**Scientist:** The target is a DUF458 domain-containing protein from the Patescibacteria group: MFHSPTHGALELPQVRERILLFLAEEPERKYQLVVGTDSQPHNGSGVDFVTTIVIHRIGYGGIYFWQRVVNKKKYVLRQRMYEEETMSLAMAEIVLALLHKDGVTKYDVEIHVDIGQFGKTREMITEIVGMIRGSGYAVKIKPESYAASKIADRYT

The starting design is a 67-residue minibinder: QNYFFEGGEFKEDKENPEESFKALKKEFKAFAKQFTDDKNSNEYKEFKLALKIIRSVMLGDDEEEDQ

Backbone model:
């Protein structure tokens, strides 16, 4: 059953509550939490960035949220794609903070961040992977070449 | 300023994820028509971008035809 979007905006506490309720409905299921950002040119000036958060109950569906941010800066495609990656990593950090209520995971959740292959985000990837793992969550970075295991091997 | 929109709950048939996504896309289009008839509106465009992420979640990264 598809629920229509609600009128009005959700603030972070409401997003957190909805996520926790969704996880608590089936606490022993396996979940993926996916963060990704896409963008399009804004009419007349700037760029619309849309960051989407999906909580996927693997095999059973999920819930999702999105946030639009308009940036009036002039972008070429490469810069826009870099910004998309930066926003996805920043949102992943925010989502981690929302879920880090008890420190150790109560639920089986793997966190996925959908990013591109631009080298400028590498330090952010390393920091976010470390924070997610330090909070007790499994993490996967796309593409697979930046997966947490490959990043960890590089720093040993 | 830092507002989020909730898209709702989607269903998944793990044996047939492409049909599950087609059903979601169909429901989304029906909803978007109630909200706006203008496919160039910012609201329609942000729904479309959010669906790209959900598609990746349901169908994975190995897709034969993108869009």
């Amino acid at each position: 059953m598809f629920h229509s979007p609600t009128h009005g905006a959700l603030e972070l506490p409401q997003v957190r509550e909805r996520i926790l309720l969704f996880l608590a409905e089936e606490p022993e299921r396996k979940y993926q939490l996916v963060v990704g950002t896409d963008s399009q040119p804004h009419n007349g000036s700037g760029v619309d960035f849309v960051t989407t958060i999906v909580i996927h109950r693997i095999g059973y569906g999920g819930i999702y949220f999105w946030q639009r941010v308009v940036n009036k800066k002039k972008y070429v495609l490469r810069q826009r794609m870099y910004e998309e990656e930066t926003m996805s990593l920043a949102m992943a950090e925010i989502v981690l903070a929302l879920l880090h209520k008890d420190g150790v995971t109560k639920y089986d959740v793997e966190i996925h961040v959908d990013i591109g292959q631009f080298g400028k985000t590498r330090e952010m990837i390393t920091e976010i992977v470390g924070m997610i793992r330090g909070s007790g969550y499994a993490v996967k970075i796309k593409p697979e070449s930046y997966a947490a295991s490959k990043i960890a091997d590089r720093y040993t | 300023q830092n507002y989020f929109f909730e898209g709702g709950e989607f269903k998944e048939d793990k044996e047939n994820p492409e049909e599950s996504f087609k059903a979601l896309k169909k429901e989304f289009k029906a909803f978007a028509k109630q909200f706006t008839d203008d496919k160039n509106s910012n609201e329609y465009k942000e729904f479309k971008l959010a669906l790209k992420i959900i598609r990746s979640v349901m169908l994975g990264d190995d897709e034969e035809e993108d869009q």

How does it sit?

**Colleague:** Its N-terminal stretch runs along a target strand, with Phe5, Gly7, Gly8 and Phe10 making backbone hydrogen bonds, while its Phe4 rests among hydrophobic side chains. Its second helix lies across the target's sheet, with nonpolar residues flanked by salt bridges. These structures and all the effects of replacements come from computation, not from experiment.

**Scientist:** What does F10Q do? Binder Phe10 lies against the target's Val54 and Gly61 through Tyr64, and pairs its backbone with Gly62.

**Colleague:** Computed binding goes down. Glutamine only grazes target Arg57 and Tyr60, the binder shifts, and its Phe4 loses a backbone bond to target Leu10. The ring probably anchors this whole stretch. The start remains the parent sequence, the one that replacements are made in and compared with.

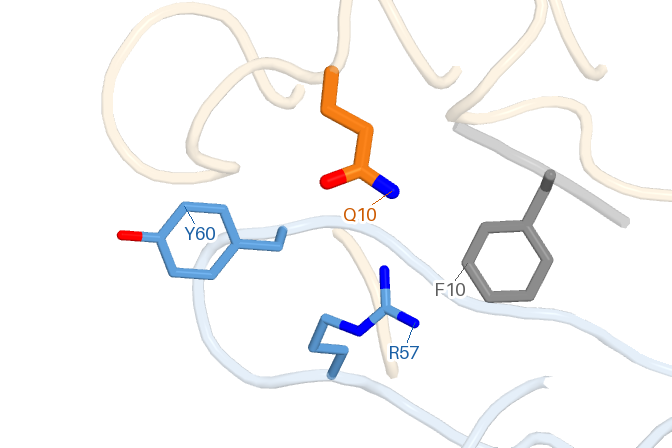
F10Q near target Arg57 and Tyr60, with the old binder overlaid on the new pose, the old side chain gray, the new one orange and target residues blue. These views use one predicted model apiece and draw its polar contacts as dashes; the text follows the consensus of the predictions, so the two can differ.

**Scientist:** Binder Asn42, in the second helix, touches target His42. What about N42H?

**Colleague:** It scores about level with the parent sequence. The new histidine keeps that contact and hydrogen-bonds to target Asp48, but the bond may merely replace one with water.

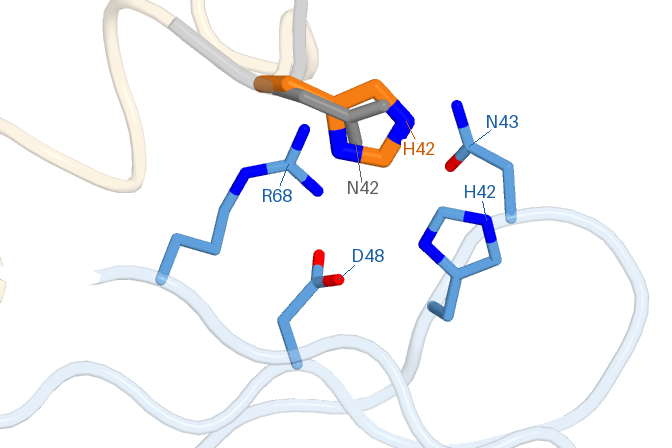
N42H beside target His42, Asn43, Asp48 and Arg68.

**Scientist:** And N42D, putting an acid where that asparagine meets target His42?

**Colleague:** Again there is little change, so Asn42 stays. Aspartate forms a salt bridge with target Arg68 but also sits near target Asp48, so attraction and repulsion may cancel.

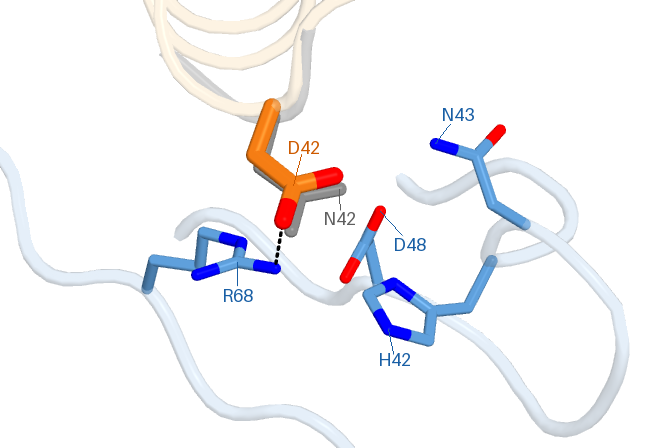
N42D with target His42, Asn43, Asp48 and Arg68.

**Scientist:** E9R reverses a charge in the binder's N-terminal loop, where Glu9 leans on target Ile63. What follows?

**Colleague:** Computed binding holds steady, and Glu9 is retained. Arginine still reaches the target's Ile63, adds Phe22 and pairs with Glu25, though the like charge of target Arg57 nearby may offset those gains.

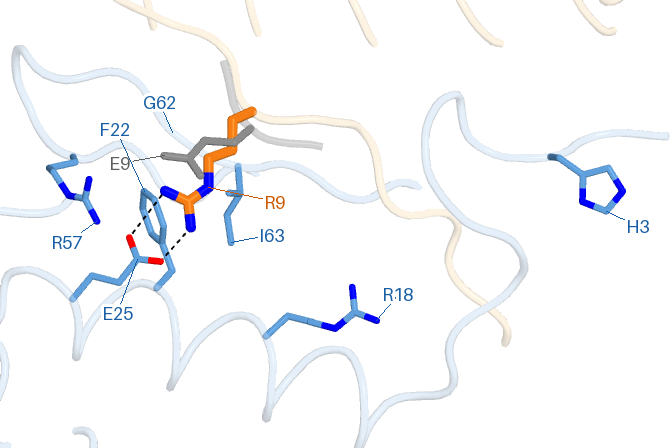
E9R among target Arg18, Phe22, Glu25, Arg57 and Ile63.

**Scientist:** Binder Asp61, in the loop after the second helix, has a salt bridge to target Lys142. How does D61Q fare?

**Colleague:** About the same as the parent sequence, which stands. Glutamine makes no lasting target contact, suggesting that this peripheral bridge contributes little.

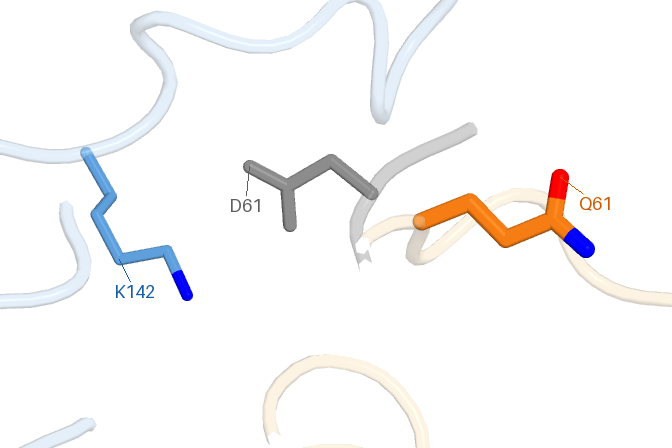
D61Q and target Lys142.

**Scientist:** What about I53F? Binder Ile53 faces the sheet from the second helix, touching target Gly36 and Thr52.

**Colleague:** This design scores above the parent sequence and takes its place. Phenylalanine keeps both contacts and extends to target Val34, Val35, Val54 and Asp114. The binder's first helix also gains contacts, Leu24 with target Tyr64 and Phe31 with target Trp66. Glycine has no side chain, so target Gly36 probably leaves a hollow that the broad ring fills more completely.

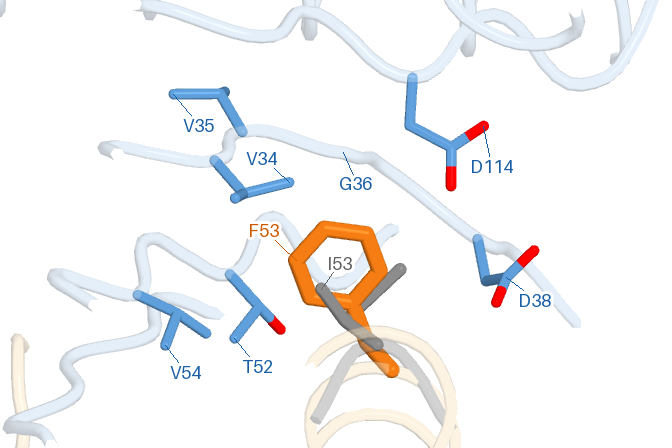
I53F over target Val34, Val35, Gly36, Thr52, Val54 and Asp114.

**Scientist:** With Phe53 in place, what does G8Y do? Binder Gly8 pairs its backbone with that of target Tyr64.

**Colleague:** It is expected to hurt, and is dropped. Tyrosine touches target Thr6 and still makes a backbone hydrogen bond to Tyr64. However, binder Glu9 loses the salt bridge it makes to target Arg18 in this parent sequence, and binder Glu12 loses its bond to target Gly61. Accommodating the bulky ring seems to disturb the neighbouring chain.

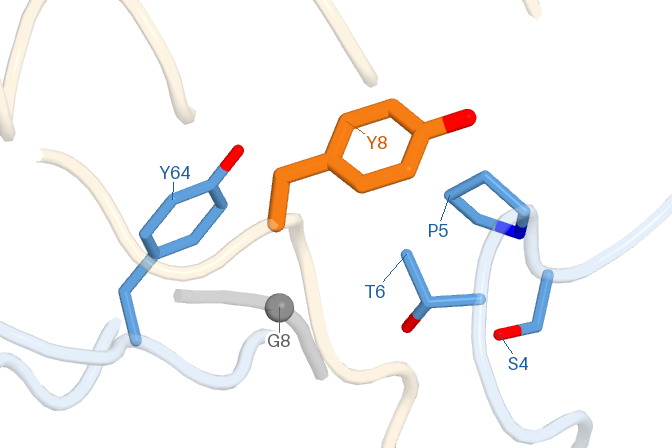
G8Y near target Ser4, Pro5, Thr6 and Tyr64.

**Scientist:** And E63N? Glu63 is in the binder's acidic tail, with no stable target partner.

**Colleague:** Computed binding hardly moves, so the parent sequence stays. Asparagine finds no partner either, as befits a position outside the interface.

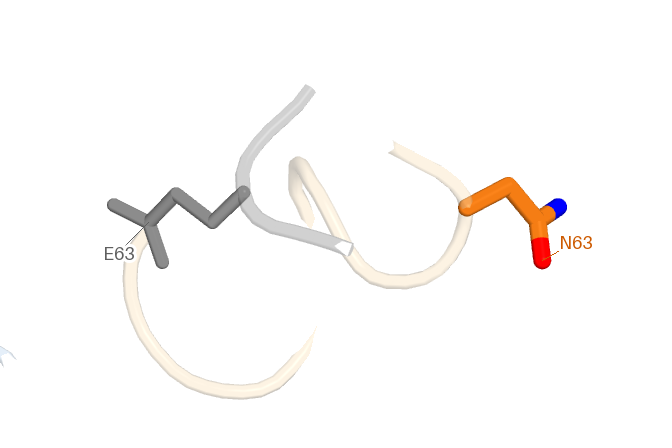
E63N with the old binder overlaid on the new pose and no target residue close enough to draw.

**Scientist:** Binder Glu9 now bridges to target Arg18, touches Ile63 and lies near Glu25. What happens with E9D?

**Colleague:** The design scores below the parent sequence and is set aside. Aspartate only brushes target Gly62 and Ile63, and the bridge is gone. Since the long arginine is tolerated in the starting design, reach seems to matter more here than the sign of the charge.

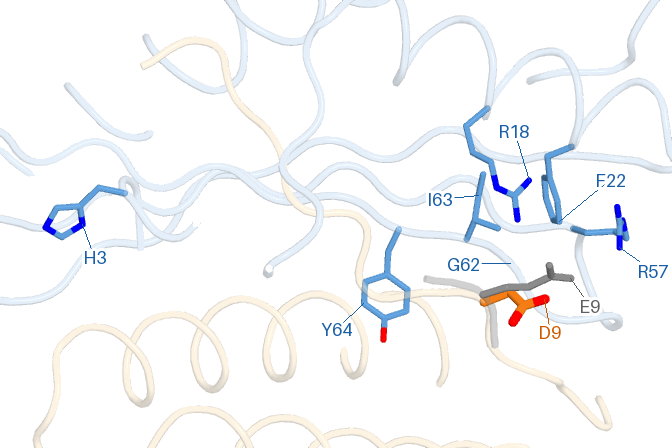
E9D with target Arg18, Phe22, Gly62 and Ile63.

**Scientist:** E6D makes the same replacement at binder Glu6, a loop residue currently against target Trp66. How does that go?

**Colleague:** It comes out roughly even, and Glu6 stays. Aspartate contacts target Leu10 and Phe65 and pairs its backbone with target Gly8, while binder Phe28 leaves target Tyr64 and Trp66. The gains and losses may balance.

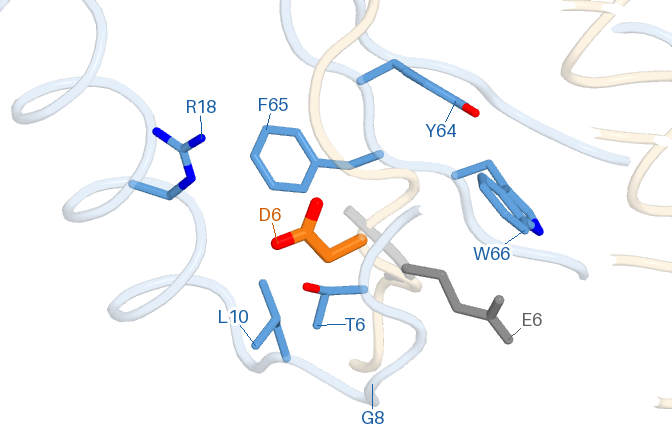
E6D among target Gly8, Leu10, Phe65 and Trp66.

**Scientist:** Binder Val57, late in the second helix, rests on target Val34, Val54 and His56. What does V57S do?

**Colleague:** Computed binding goes down, so valine is kept. Serine hydrogen-bonds to target Gln32 and His56 but gives up both valines. The binder shifts, and its Leu24 and Phe28 come away from target Tyr64. The polar bonds apparently cannot make up for the lost hydrophobic packing.

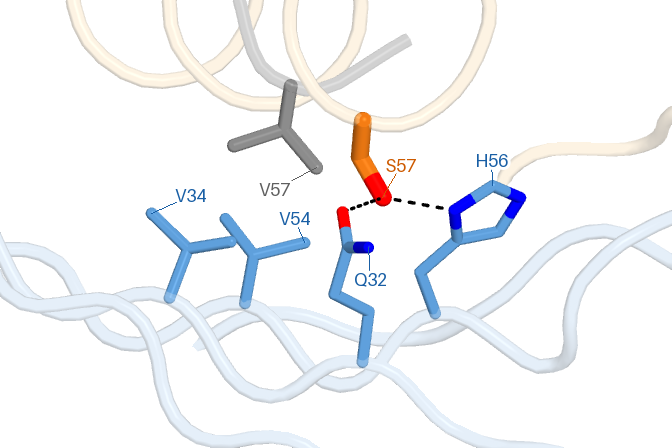
V57S beside target Gln32, Val34, Val54 and His56.

**Scientist:** On the same helix, binder Ala50 touches target Trp66. What about A50V?

**Colleague:** That replacement is expected to help, and it joins I53F in the parent sequence. Valine reaches both Tyr64 and Trp66 of the target. Its extra methyl groups probably fill space beside these rings, outweighing losses such as the contact between binder Phe31 and target Trp66.

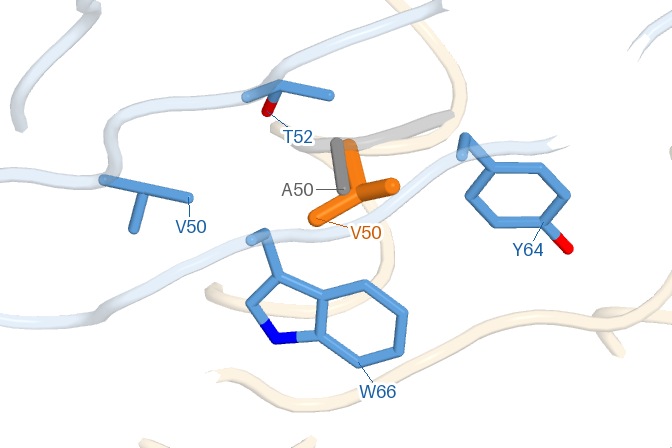
A50V facing the target's Val50, Thr52, Tyr64 and Trp66.

**Scientist:** F35Y adds a hydroxyl to binder Phe35, which meets target Thr6 from the first helix. Does it matter?

**Colleague:** The design scores much like the parent sequence and is not carried forward. Tyrosine only skims target His3, so the Thr6 contact seems to count for little.

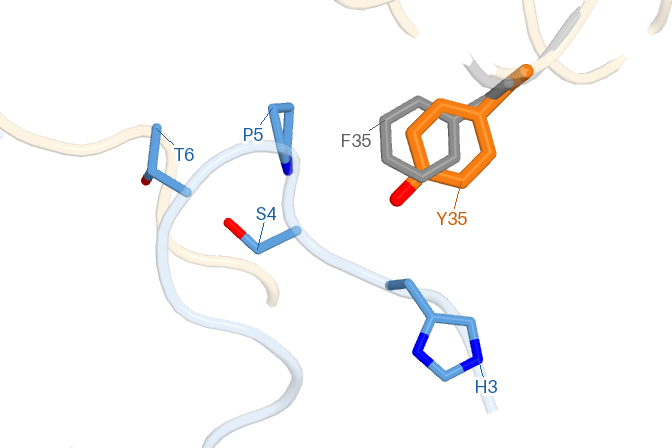
F35Y near target His3, Ser4, Pro5 and Thr6.

**Scientist:** Lys14, in the loop after the binder's strand, touches target Gly59 and hydrogen-bonds to Tyr60. How does K14P compare?

**Colleague:** Computed binding is essentially unchanged, and lysine stays. Proline lies against both target residues without the hydrogen bond, so packing may compensate for it.

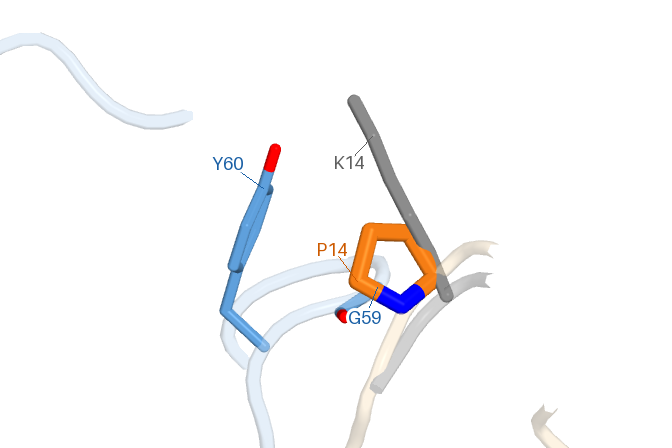
K14P against target Gly59 and Tyr60.

**Scientist:** And D13P next door, where binder Asp13 makes only a glancing contact with target Gly59?

**Colleague:** It scores below the parent sequence, which keeps Asp13. Proline has no persistent target contact, and binder Glu9 loses one with target Phe22. The contacts hardly explain the result, though proline may restrict the backbone unfavourably just after the strand.

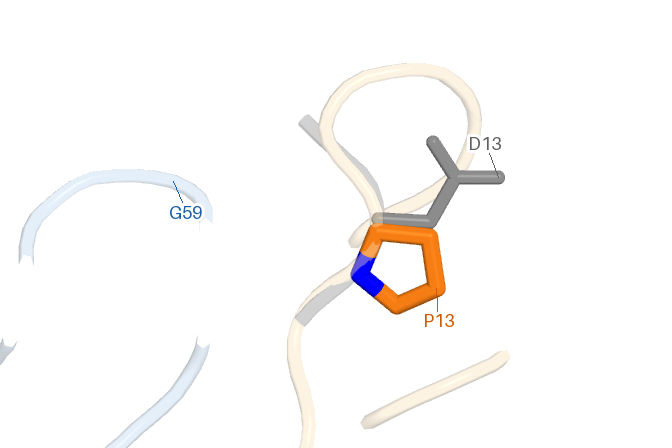
D13P and target Gly59.

**Scientist:** What about G8P? In the current parent sequence, binder Gly8 only lightly meets target Gly62, Ile63 and Tyr64.

**Colleague:** Computed binding goes up, and this becomes the parent sequence. Pro8 makes a backbone hydrogen bond to target Tyr64, although binder Gly7 loses its own. Binder Phe10 gains contact with target His56, and binder Glu43 with target Phe2. Tyrosine at position 8 also bonds to Tyr64 yet is expected to hurt, so that bond alone is an unlikely explanation. The compact proline may instead hold the loop in a suitable shape.

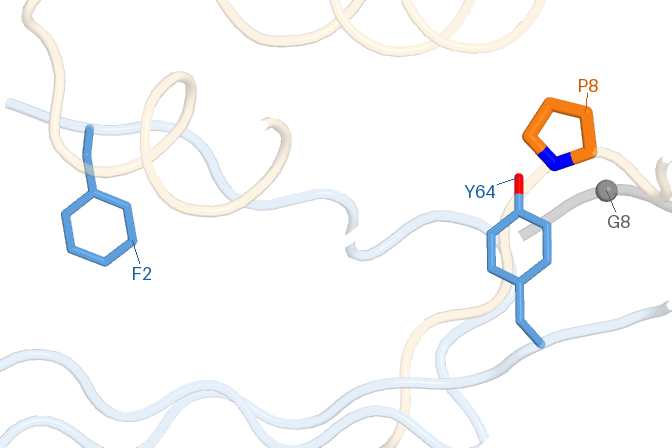
G8P with target Phe2 and Tyr64.

**Scientist:** Which design ranks highest overall?

**Colleague:** The one carrying G8P+A50V+I53F, which scores far above the start and has a confidently predicted interface: QNYFFEGPEFKEDKENPEESFKALKKEFKAFAKQFTDDKNSNEYKEFKLVLKFIRSVMLGDDEEEDQ

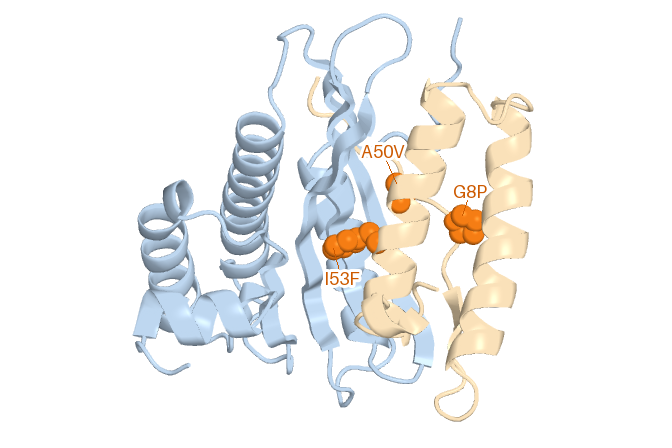
The whole final complex, with the target pale blue, the binder pale orange and the side chains of G8P+A50V+I53F as orange spheres.

**Scientist:** So what does this target want from a binder?

**Colleague:** The predictions favor hydrophobic coverage of its sheet by the binder's second helix. That means an aromatic ring at 53 over target Gly36, valine at 50 against target Tyr64 and Trp66, and a nonpolar side chain at 57 on target Val34 and Val54.

Along the target's strand, they favor backbone pairing, with phenylalanine at binder position 10, proline at 8 and a long side chain at 9. Binder Phe4 and Leu49 keep their packing in the best design, as Glu46 and Lys52 keep their salt bridges to target Arg68 and Asp38, though no replacement tests these four.

New polar contacts at binder position 42 and changes in the tail make little computed difference. The predictions argue against trading the binder's hydrophobic anchors at 10 and 57 for polar residues, shortening residue 9, or placing a bulky aromatic at 8 or a proline at 13.